# Side-chain substitutions in a minibinder against FlgN

Target, the flagellar protein FlgN from the FCB group (possibly a single domain of it): MSIQTDTSAQVDFLDAQCADFQQMQGLGRRQRECLIRDDLEGLSEAMTQMQELMVKVRVRQRDMAPGLTHHVRRQPEVAERVERLRHLIESISQVRTQSETAAQHLLGETRAELDQSNRQRKATRGYGLPARVNEPRFTDGFR

Starting design, a 64-residue minibinder: MLSFSEKFIKKILKKKYKGLARFVIDLIDSINNPPFPFQPKYSEEEKKEFEEFRKELKEILKED

Co-folded model of the target and the binder:
Amino acid sequence: MSIQTDTSAQVDFLDAQCADFQQMQGLGRRQRECLIRDDLEGLSEAMTQMQELMVKVRVRQRDMAPGLTHHVRRQPEVAERVERLRHLIESISQVRTQSETAAQHLLGETRAELDQSNRQRKATRGYGLPARVNEPRFTDGFR
Amino acid sequence: MLSFSEKFIKKILKKKYKGLARFVIDLIDSINNPPFPFQPKYSEEEKKEFEEFRKELKEILKED
């Protein structure tokens, strides 16, 4: 009786988590697409929605996770949903890593463009720009 | 035209720069305080590296 009640509550909890994680997966993919398309407004909107969803998921996890004891997690219905969550988390994490790498590259490029703009306004033209052709790092001296 | 176009382009680049920095800060914050029960574990050294990078990005957000 008590074990069946705990299992049903944990199934409901895990179903709610899966639904929200599916939404996080979609938001993560949208963030990646916004980075590719240089859509900062879309990125900001997806970031806000992701943050709100993360708060919701954290609160639910805190409230319901103590009931996911080792014994309960062995129940077939519970184990199936935990495995589904694991796959969703792995997918979300892969997209996050791709987006972080893309964002770091864009950060560097954007900083370089800003630095170039500042130098052009303050300095004369870029004297000596073509001179680095004769500075071989082994394989590149063939320009 | 030259001055207006340069100011407009610089403003767009600054907005892009800060938006990207905020995005990466948010990603690092989710690593440090994950909402997932099965998040991949990071070593203490990796966490330290993420925190140092986060501090650098926050300095970028303060730049004019």

The site on FlgN is almost entirely helical, mixing nonpolar side chains such as F21, L43, M47, I89 and L107 with charged ones such as D38, R96 and R111. The binder meets it with its first helix, the loop that follows and a little of its second helix. All structures here are generated by a model, and all effects on binding are predictions drawn from them rather than measurements.

## Variant 1: F36V

Q: What happens when the binder's loop phenylalanine at position 36 shrinks to valine?

A: F36V is disfavored by the calculation, so the starting design remains the running best. Valine still meets target F21 and I89 but exchanges nonpolar I92 for polar Q61. Other contacts also lapse, including that of binder F38 with target V82. Valine is probably too small for this hydrophobic patch.

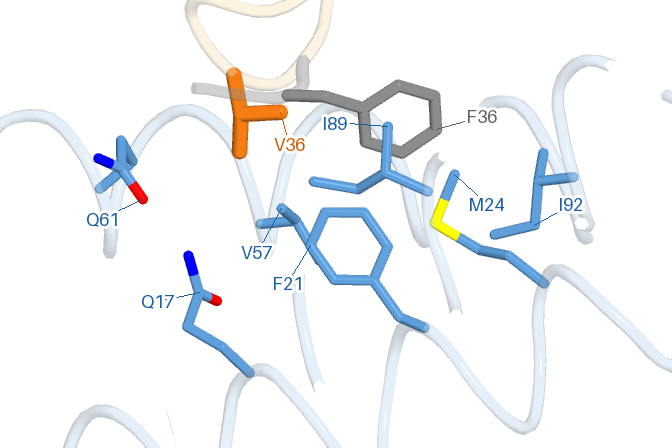
F36V near target F21, Q61, I89 and I92, with the old side chain gray, the new one orange and target residues blue. Each close-up shows one of several predicted models, with close polar atoms joined by dashes; the description keeps to bonds found in a majority of the models.

## Variant 2: I28L

Q: How does the binder fare with leucine in place of isoleucine 28, in its first helix?

A: The calculation is indifferent to I28L, and isoleucine stays. It has no consistent contact with the target, and leucine only grazes target E100. Moving a methyl branch seems to matter little at such a peripheral position.

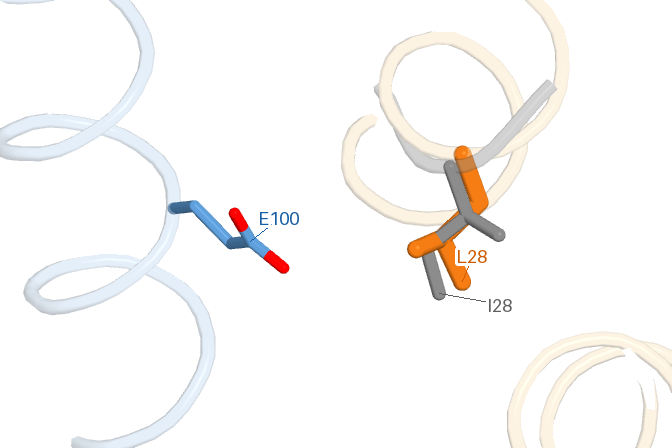
I28L beside target E100.

## Variant 3: G19I

Q: What follows from replacing glycine 19, in the binder's first helix, with isoleucine?

A: G19I is favored by the calculation and enters the running best. Glycine has no side chain to offer, whereas isoleucine rests against target L40 and L43. Elsewhere, binder V24 gains target L107 and binder P40 gains target S93, while some contacts go, including the hydrogen bond from binder D26 to target Q51. Covering the leucines probably helps, and removing a flexible glycine may also steady the helix.

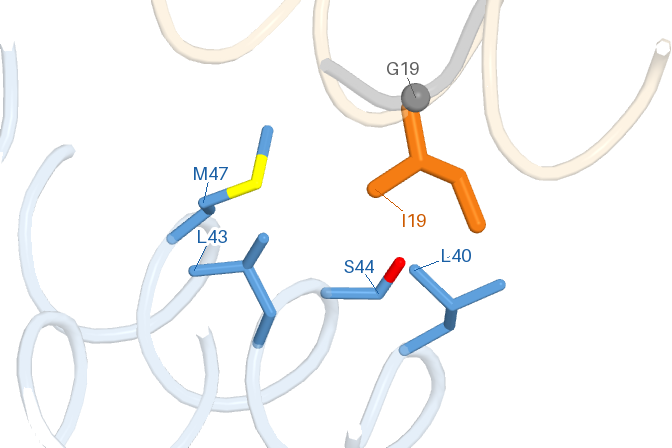
G19I with target L40, L43, S44 and M47.

## Variant 4: A21Q

Q: Alanine 21 in the binder's first helix becomes the longer, polar glutamine. What is the result?

A: The calculation disfavors A21Q, and it is dropped. Alanine only brushes target L107; glutamine lies against it, and binder P40 loses target S93. An amide may be a poor neighbor for leucine, so added contact need not be useful contact.

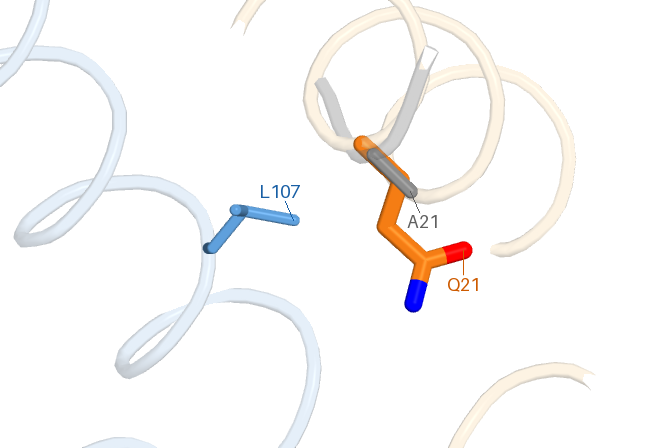
A21Q next to target L107.

## Variant 5: F36M

Q: How does methionine compare with phenylalanine at position 36 of the binder's loop?

A: F36M comes out level with the running best and is not adopted. Methionine keeps the ring's contacts with target F21 and I89 and also reaches V57, Q61 and L85. A long, flexible nonpolar chain can apparently stand in for the aromatic ring.

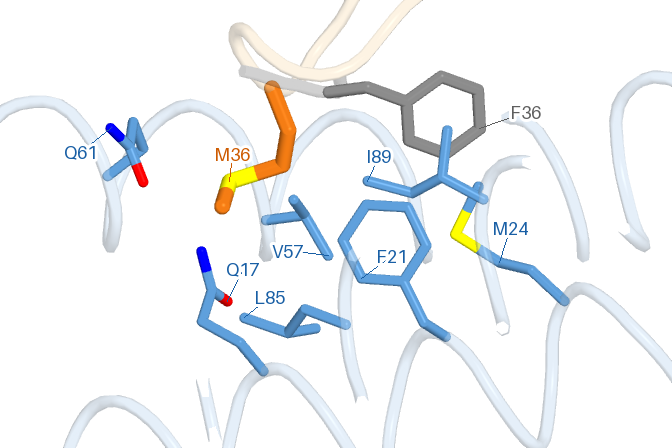
F36M among target F21, V57, Q61, L85 and I89.

## Variant 6: F36I

Q: And if the same loop position takes isoleucine?

A: F36I is neither favored nor disfavored, so phenylalanine remains. Isoleucine reaches the same target residues as methionine, while binder P35 shifts from target M54 to V57. Since isoleucine branches near the backbone just as valine does, valine's shortfall looks like a matter of size.

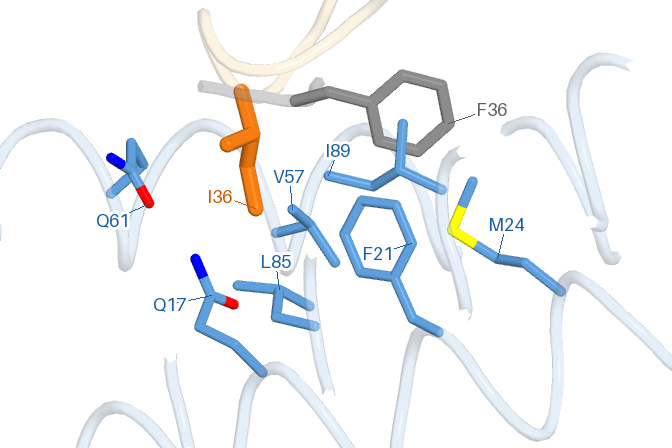
F36I surrounded by target F21, V57, Q61, L85 and I89.

## Variant 7: L20M

Q: What is the effect of exchanging leucine 20, in the binder's first helix, for methionine?

A: L20M is disfavored by the calculation, and leucine is retained. Both side chains sit against target L106 and L107, so the contacts do not explain the difference. One possibility is that compact, branched leucine fits this surface more snugly than flexible methionine.

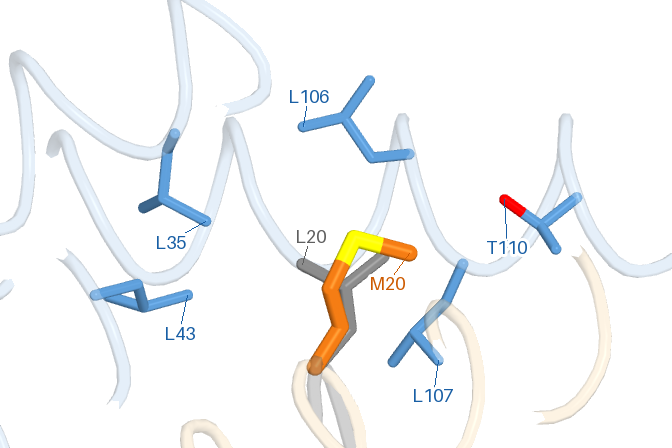
L20M with target L35, L43, L106, L107 and T110.

## Variant 8: S30V

Q: Serine 30, late in the binder's first helix, changes to valine. How does the design respond?

A: S30V makes no appreciable difference and is set aside. Valine preserves the contact with target M54 but lacks the hydroxyl that lets serine hydrogen-bond to target R96. Either that bond contributes little or the extra nonpolar surface makes up for it.

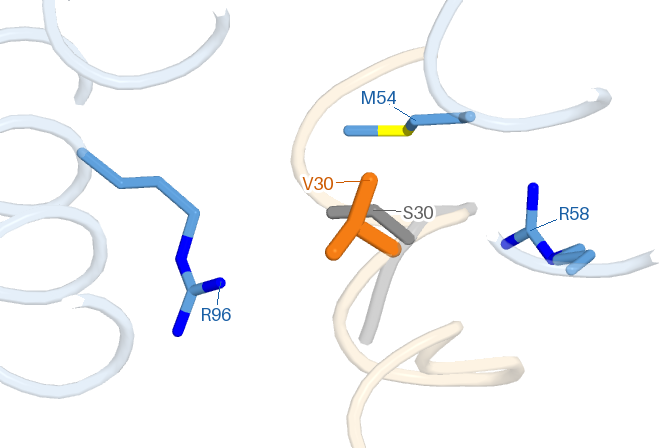
S30V near target M54, R58 and R96.

## Variant 9: F23I

Q: How does isoleucine fare in place of phenylalanine 23 in the binder's first helix?

A: The calculation strongly disfavors F23I, and the running best keeps phenylalanine. The ring nestles among target Q31, L35, L43, M47, S99 and A103, of which isoleucine reaches only L43 and M47. Binder I19, V24 and L27 lose contacts too, and gains earlier in the helix do not compensate. The broad ring appears to fill a pocket between target helices that isoleucine cannot span.

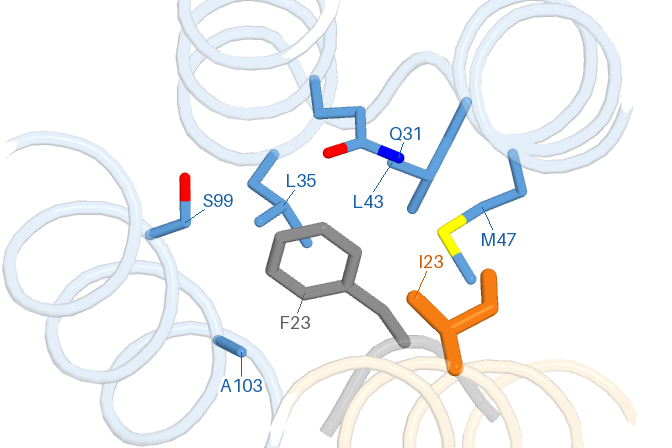
F23I among target Q31, L35, L43, M47, S99 and A103.

## Variant 10: D26A

Q: What happens when aspartate 26, in the binder's first helix, is trimmed to alanine?

A: D26A is neutral in the calculation and is not carried forward. In the running best, aspartate only skims target M47 and Q51. Alanine makes no lasting contact, and binder I19 slips off target L43. The negative charge seems dispensable here.

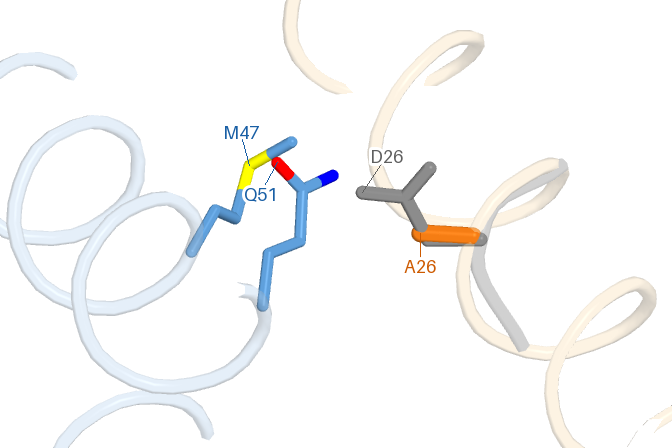
D26A beside target M47 and Q51.

## Variant 11: A21W

Q: What does tryptophan do in place of alanine 21 in the binder's first helix?

A: A21W is heavily disfavored by the calculation, so alanine stays. Like alanine, tryptophan hardly meets target L107. Binder D26 regains its hydrogen bond to target Q51, and binder P40 loses target S93, as it does with A21Q. These small shifts do not account for so large a drop; the bulky ring may disturb the binder's own packing.

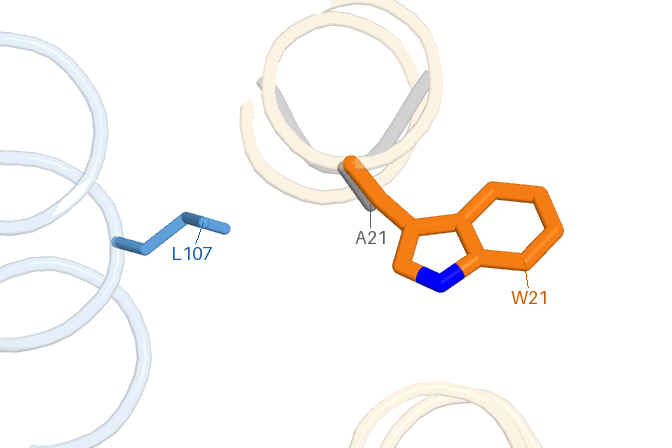
A21W alongside target L107.

## Variant 12: F38Y

Q: Phenylalanine 38 in the binder's loop gains a hydroxyl, becoming tyrosine. Does it matter?

A: F38Y roughly ties with the running best, which is unchanged. Phenylalanine lies against target R86 and I89; tyrosine keeps I89, gives up R86 and hydrogen-bonds to target R73. The new bond may simply offset the lost packing.

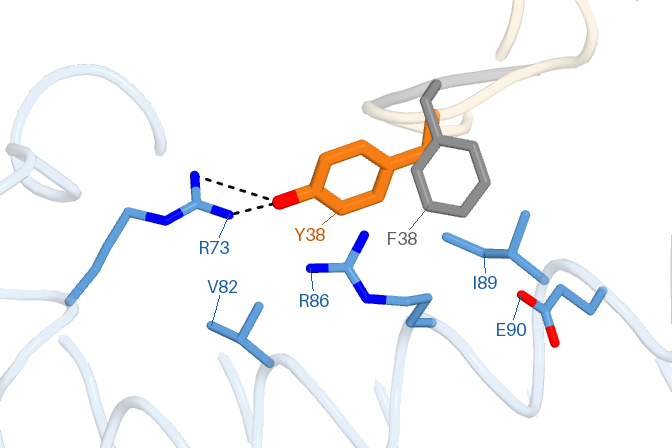
F38Y with target R73, V82, R86, I89 and E90.

## Variant 13: R22W

Q: What comes of swapping arginine 22, in the binder's first helix, for tryptophan?

A: The calculation shows no clear preference, and R22W is left behind. Arginine leans on target M47, which tryptophan scarcely touches. Binder D26 gains a hydrogen bond to target Q51, while binder S30 loses its bond to target R96 and binder F38 leaves target R86. Neither the arginine's charge nor its packing appears essential.

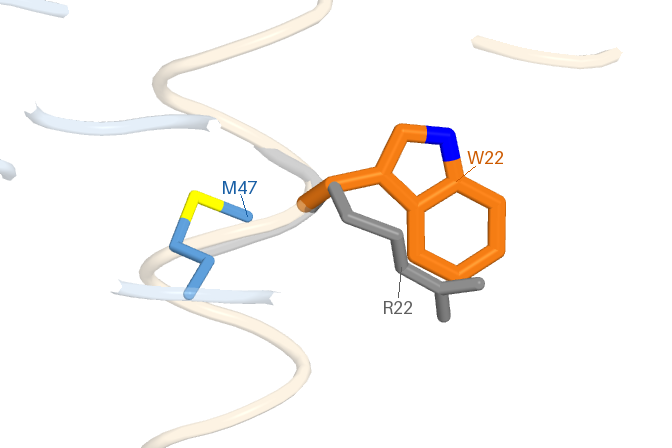
R22W next to target M47.

## Variant 14: S30M

Q: How does methionine compare with serine at position 30 of the binder's first helix?

A: S30M leaves the prediction about where it is, and serine is kept. Methionine holds on to target M54 and packs against R96 instead of hydrogen-bonding to it. Binder L27 picks up target S99 as binder V24 loses target L107. Together with S30V, this suggests a position that accepts polar and nonpolar side chains.

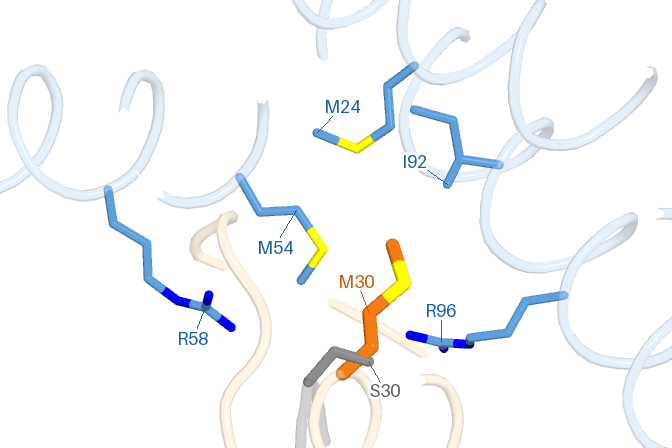
S30M near target M24, M54, R58, I92 and R96.

## Variant 15: E6D

Q: Glutamate 6, early in the binder's first helix, is shortened to aspartate. What is the outcome?

A: Neither residue is favored over the other, so E6D is not taken up. Neither engages the target consistently, and the substitution preserves the negative charge, which probably leaves the interface much as it is.

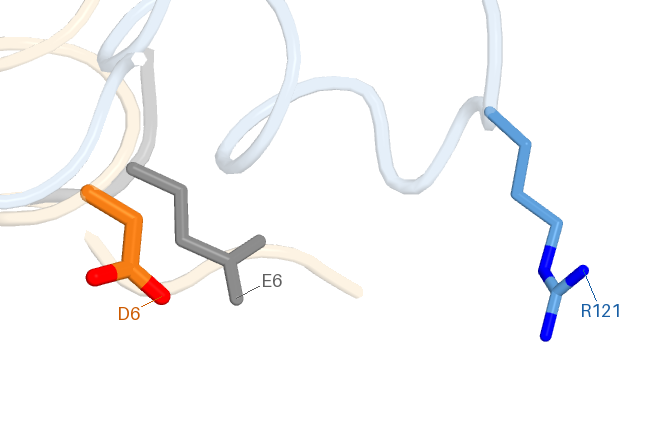
E6D shown with target R121.

## Variant 16: F53L

Q: What happens when leucine replaces phenylalanine 53 in the binder's second helix?

A: The calculation favors F53L, which joins G19I in the running best. Both side chains contact target Q104, so the local contacts offer no explanation. Elsewhere, binder Y17 recovers a hydrogen bond to target R111. The smaller side chain may let the binder's helices settle differently against the target.

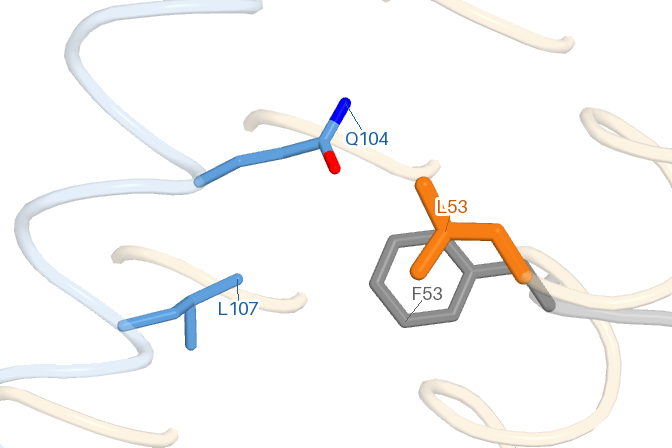
F53L beside target Q104 and L107.

## Variant 17: V24L

Q: Valine 24 in the binder's first helix grows by a carbon to leucine. How does this variant fare?

A: V24L is favored by the calculation and is carried forward with G19I and F53L. At this stage valine rests only on target A103, whereas leucine extends to E100 and Q104 as well. Binder L20, N33 and I60 gain packing against target A103, R58 and L107, respectively. Leucine's longer reach and greater tendency to form helices may both contribute.

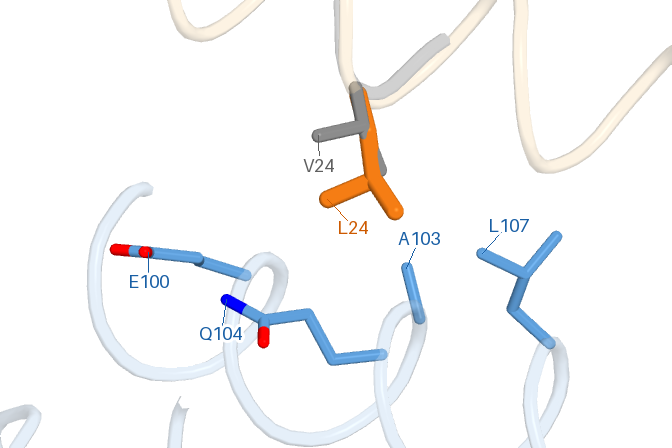
V24L with target E100, A103, Q104 and L107.

## Variant 18: Y17S

Q: What is the effect of putting serine in place of tyrosine 17 in the binder's first helix?

A: Y17S is about even with the running best, and tyrosine remains. Tyrosine covers target L107, T110, R111 and L114 and hydrogen-bonds to R111, while serine makes only glancing contact. Binder I60 gains target R111, perhaps compensating in part, though binder N33 loses its packing against target R58. The contacts do not readily explain the tie, a reminder that a well-connected residue can still be replaceable.

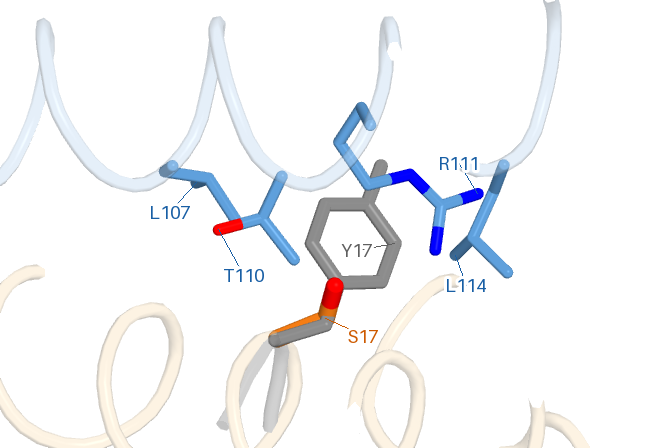
Y17S near target L107, T110, R111 and L114.

## Variant 19: F23N

Q: How does the design respond to asparagine in place of phenylalanine 23 in the binder's first helix?

A: F23N is disfavored by a wide margin and is discarded. Like isoleucine, asparagine keeps target L43 and M47 but loses Q31, L35, S99 and A103. Binder I19, L20 and D26 also shed contacts. Since a nonpolar and a polar replacement both fare badly, the ring's size and shape probably matter beyond hydrophobicity alone.

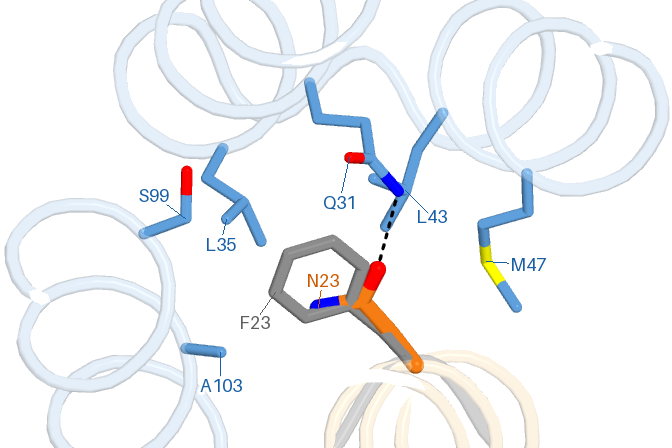
F23N amid target Q31, L35, L43, M47, S99 and A103.

## The overall best design

The best design carries G19I, V24L and F53L. The calculation strongly favors it over the start, and its interface is predicted with confidence.

Its sequence: MLSFSEKFIKKILKKKYKILARFLIDLIDSINNPPFPFQPKYSEEEKKEFEELRKELKEILKED

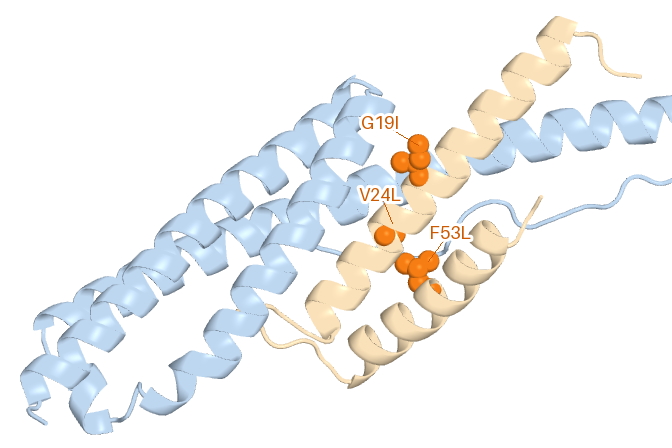
The whole final complex, with the target pale blue, the binder pale orange and the side chains from G19I, V24L and F53L as orange spheres.

## What FlgN wants from a binder

The predictions favor a nonpolar face on the binder's first helix, centered on phenylalanine at 23, which spans the pocket from target L35 and M47 to S99 and A103. Around it they prefer isoleucine to glycine at 19, against target L43; leucine to methionine at 20, against target L106 and L107; and leucine to valine at 24, against target E100, A103 and Q104.

In the binder's loop, position 36 calls for a sizeable hydrophobic side chain facing target F21 and I89, with phenylalanine, methionine and isoleucine about equal. In the second helix, leucine is preferred to phenylalanine at 53, perhaps indirectly, since it is not among the final interface contacts.

Binder positions 6, 17, 22, 26, 28, 30 and 38 tolerate the substitutions tried, one at a time, even where their hydrogen bonds come or go. For predicted binding, the things to avoid are a smaller side chain at 23, one as small as valine at 36, and glutamine or especially tryptophan in place of alanine at 21.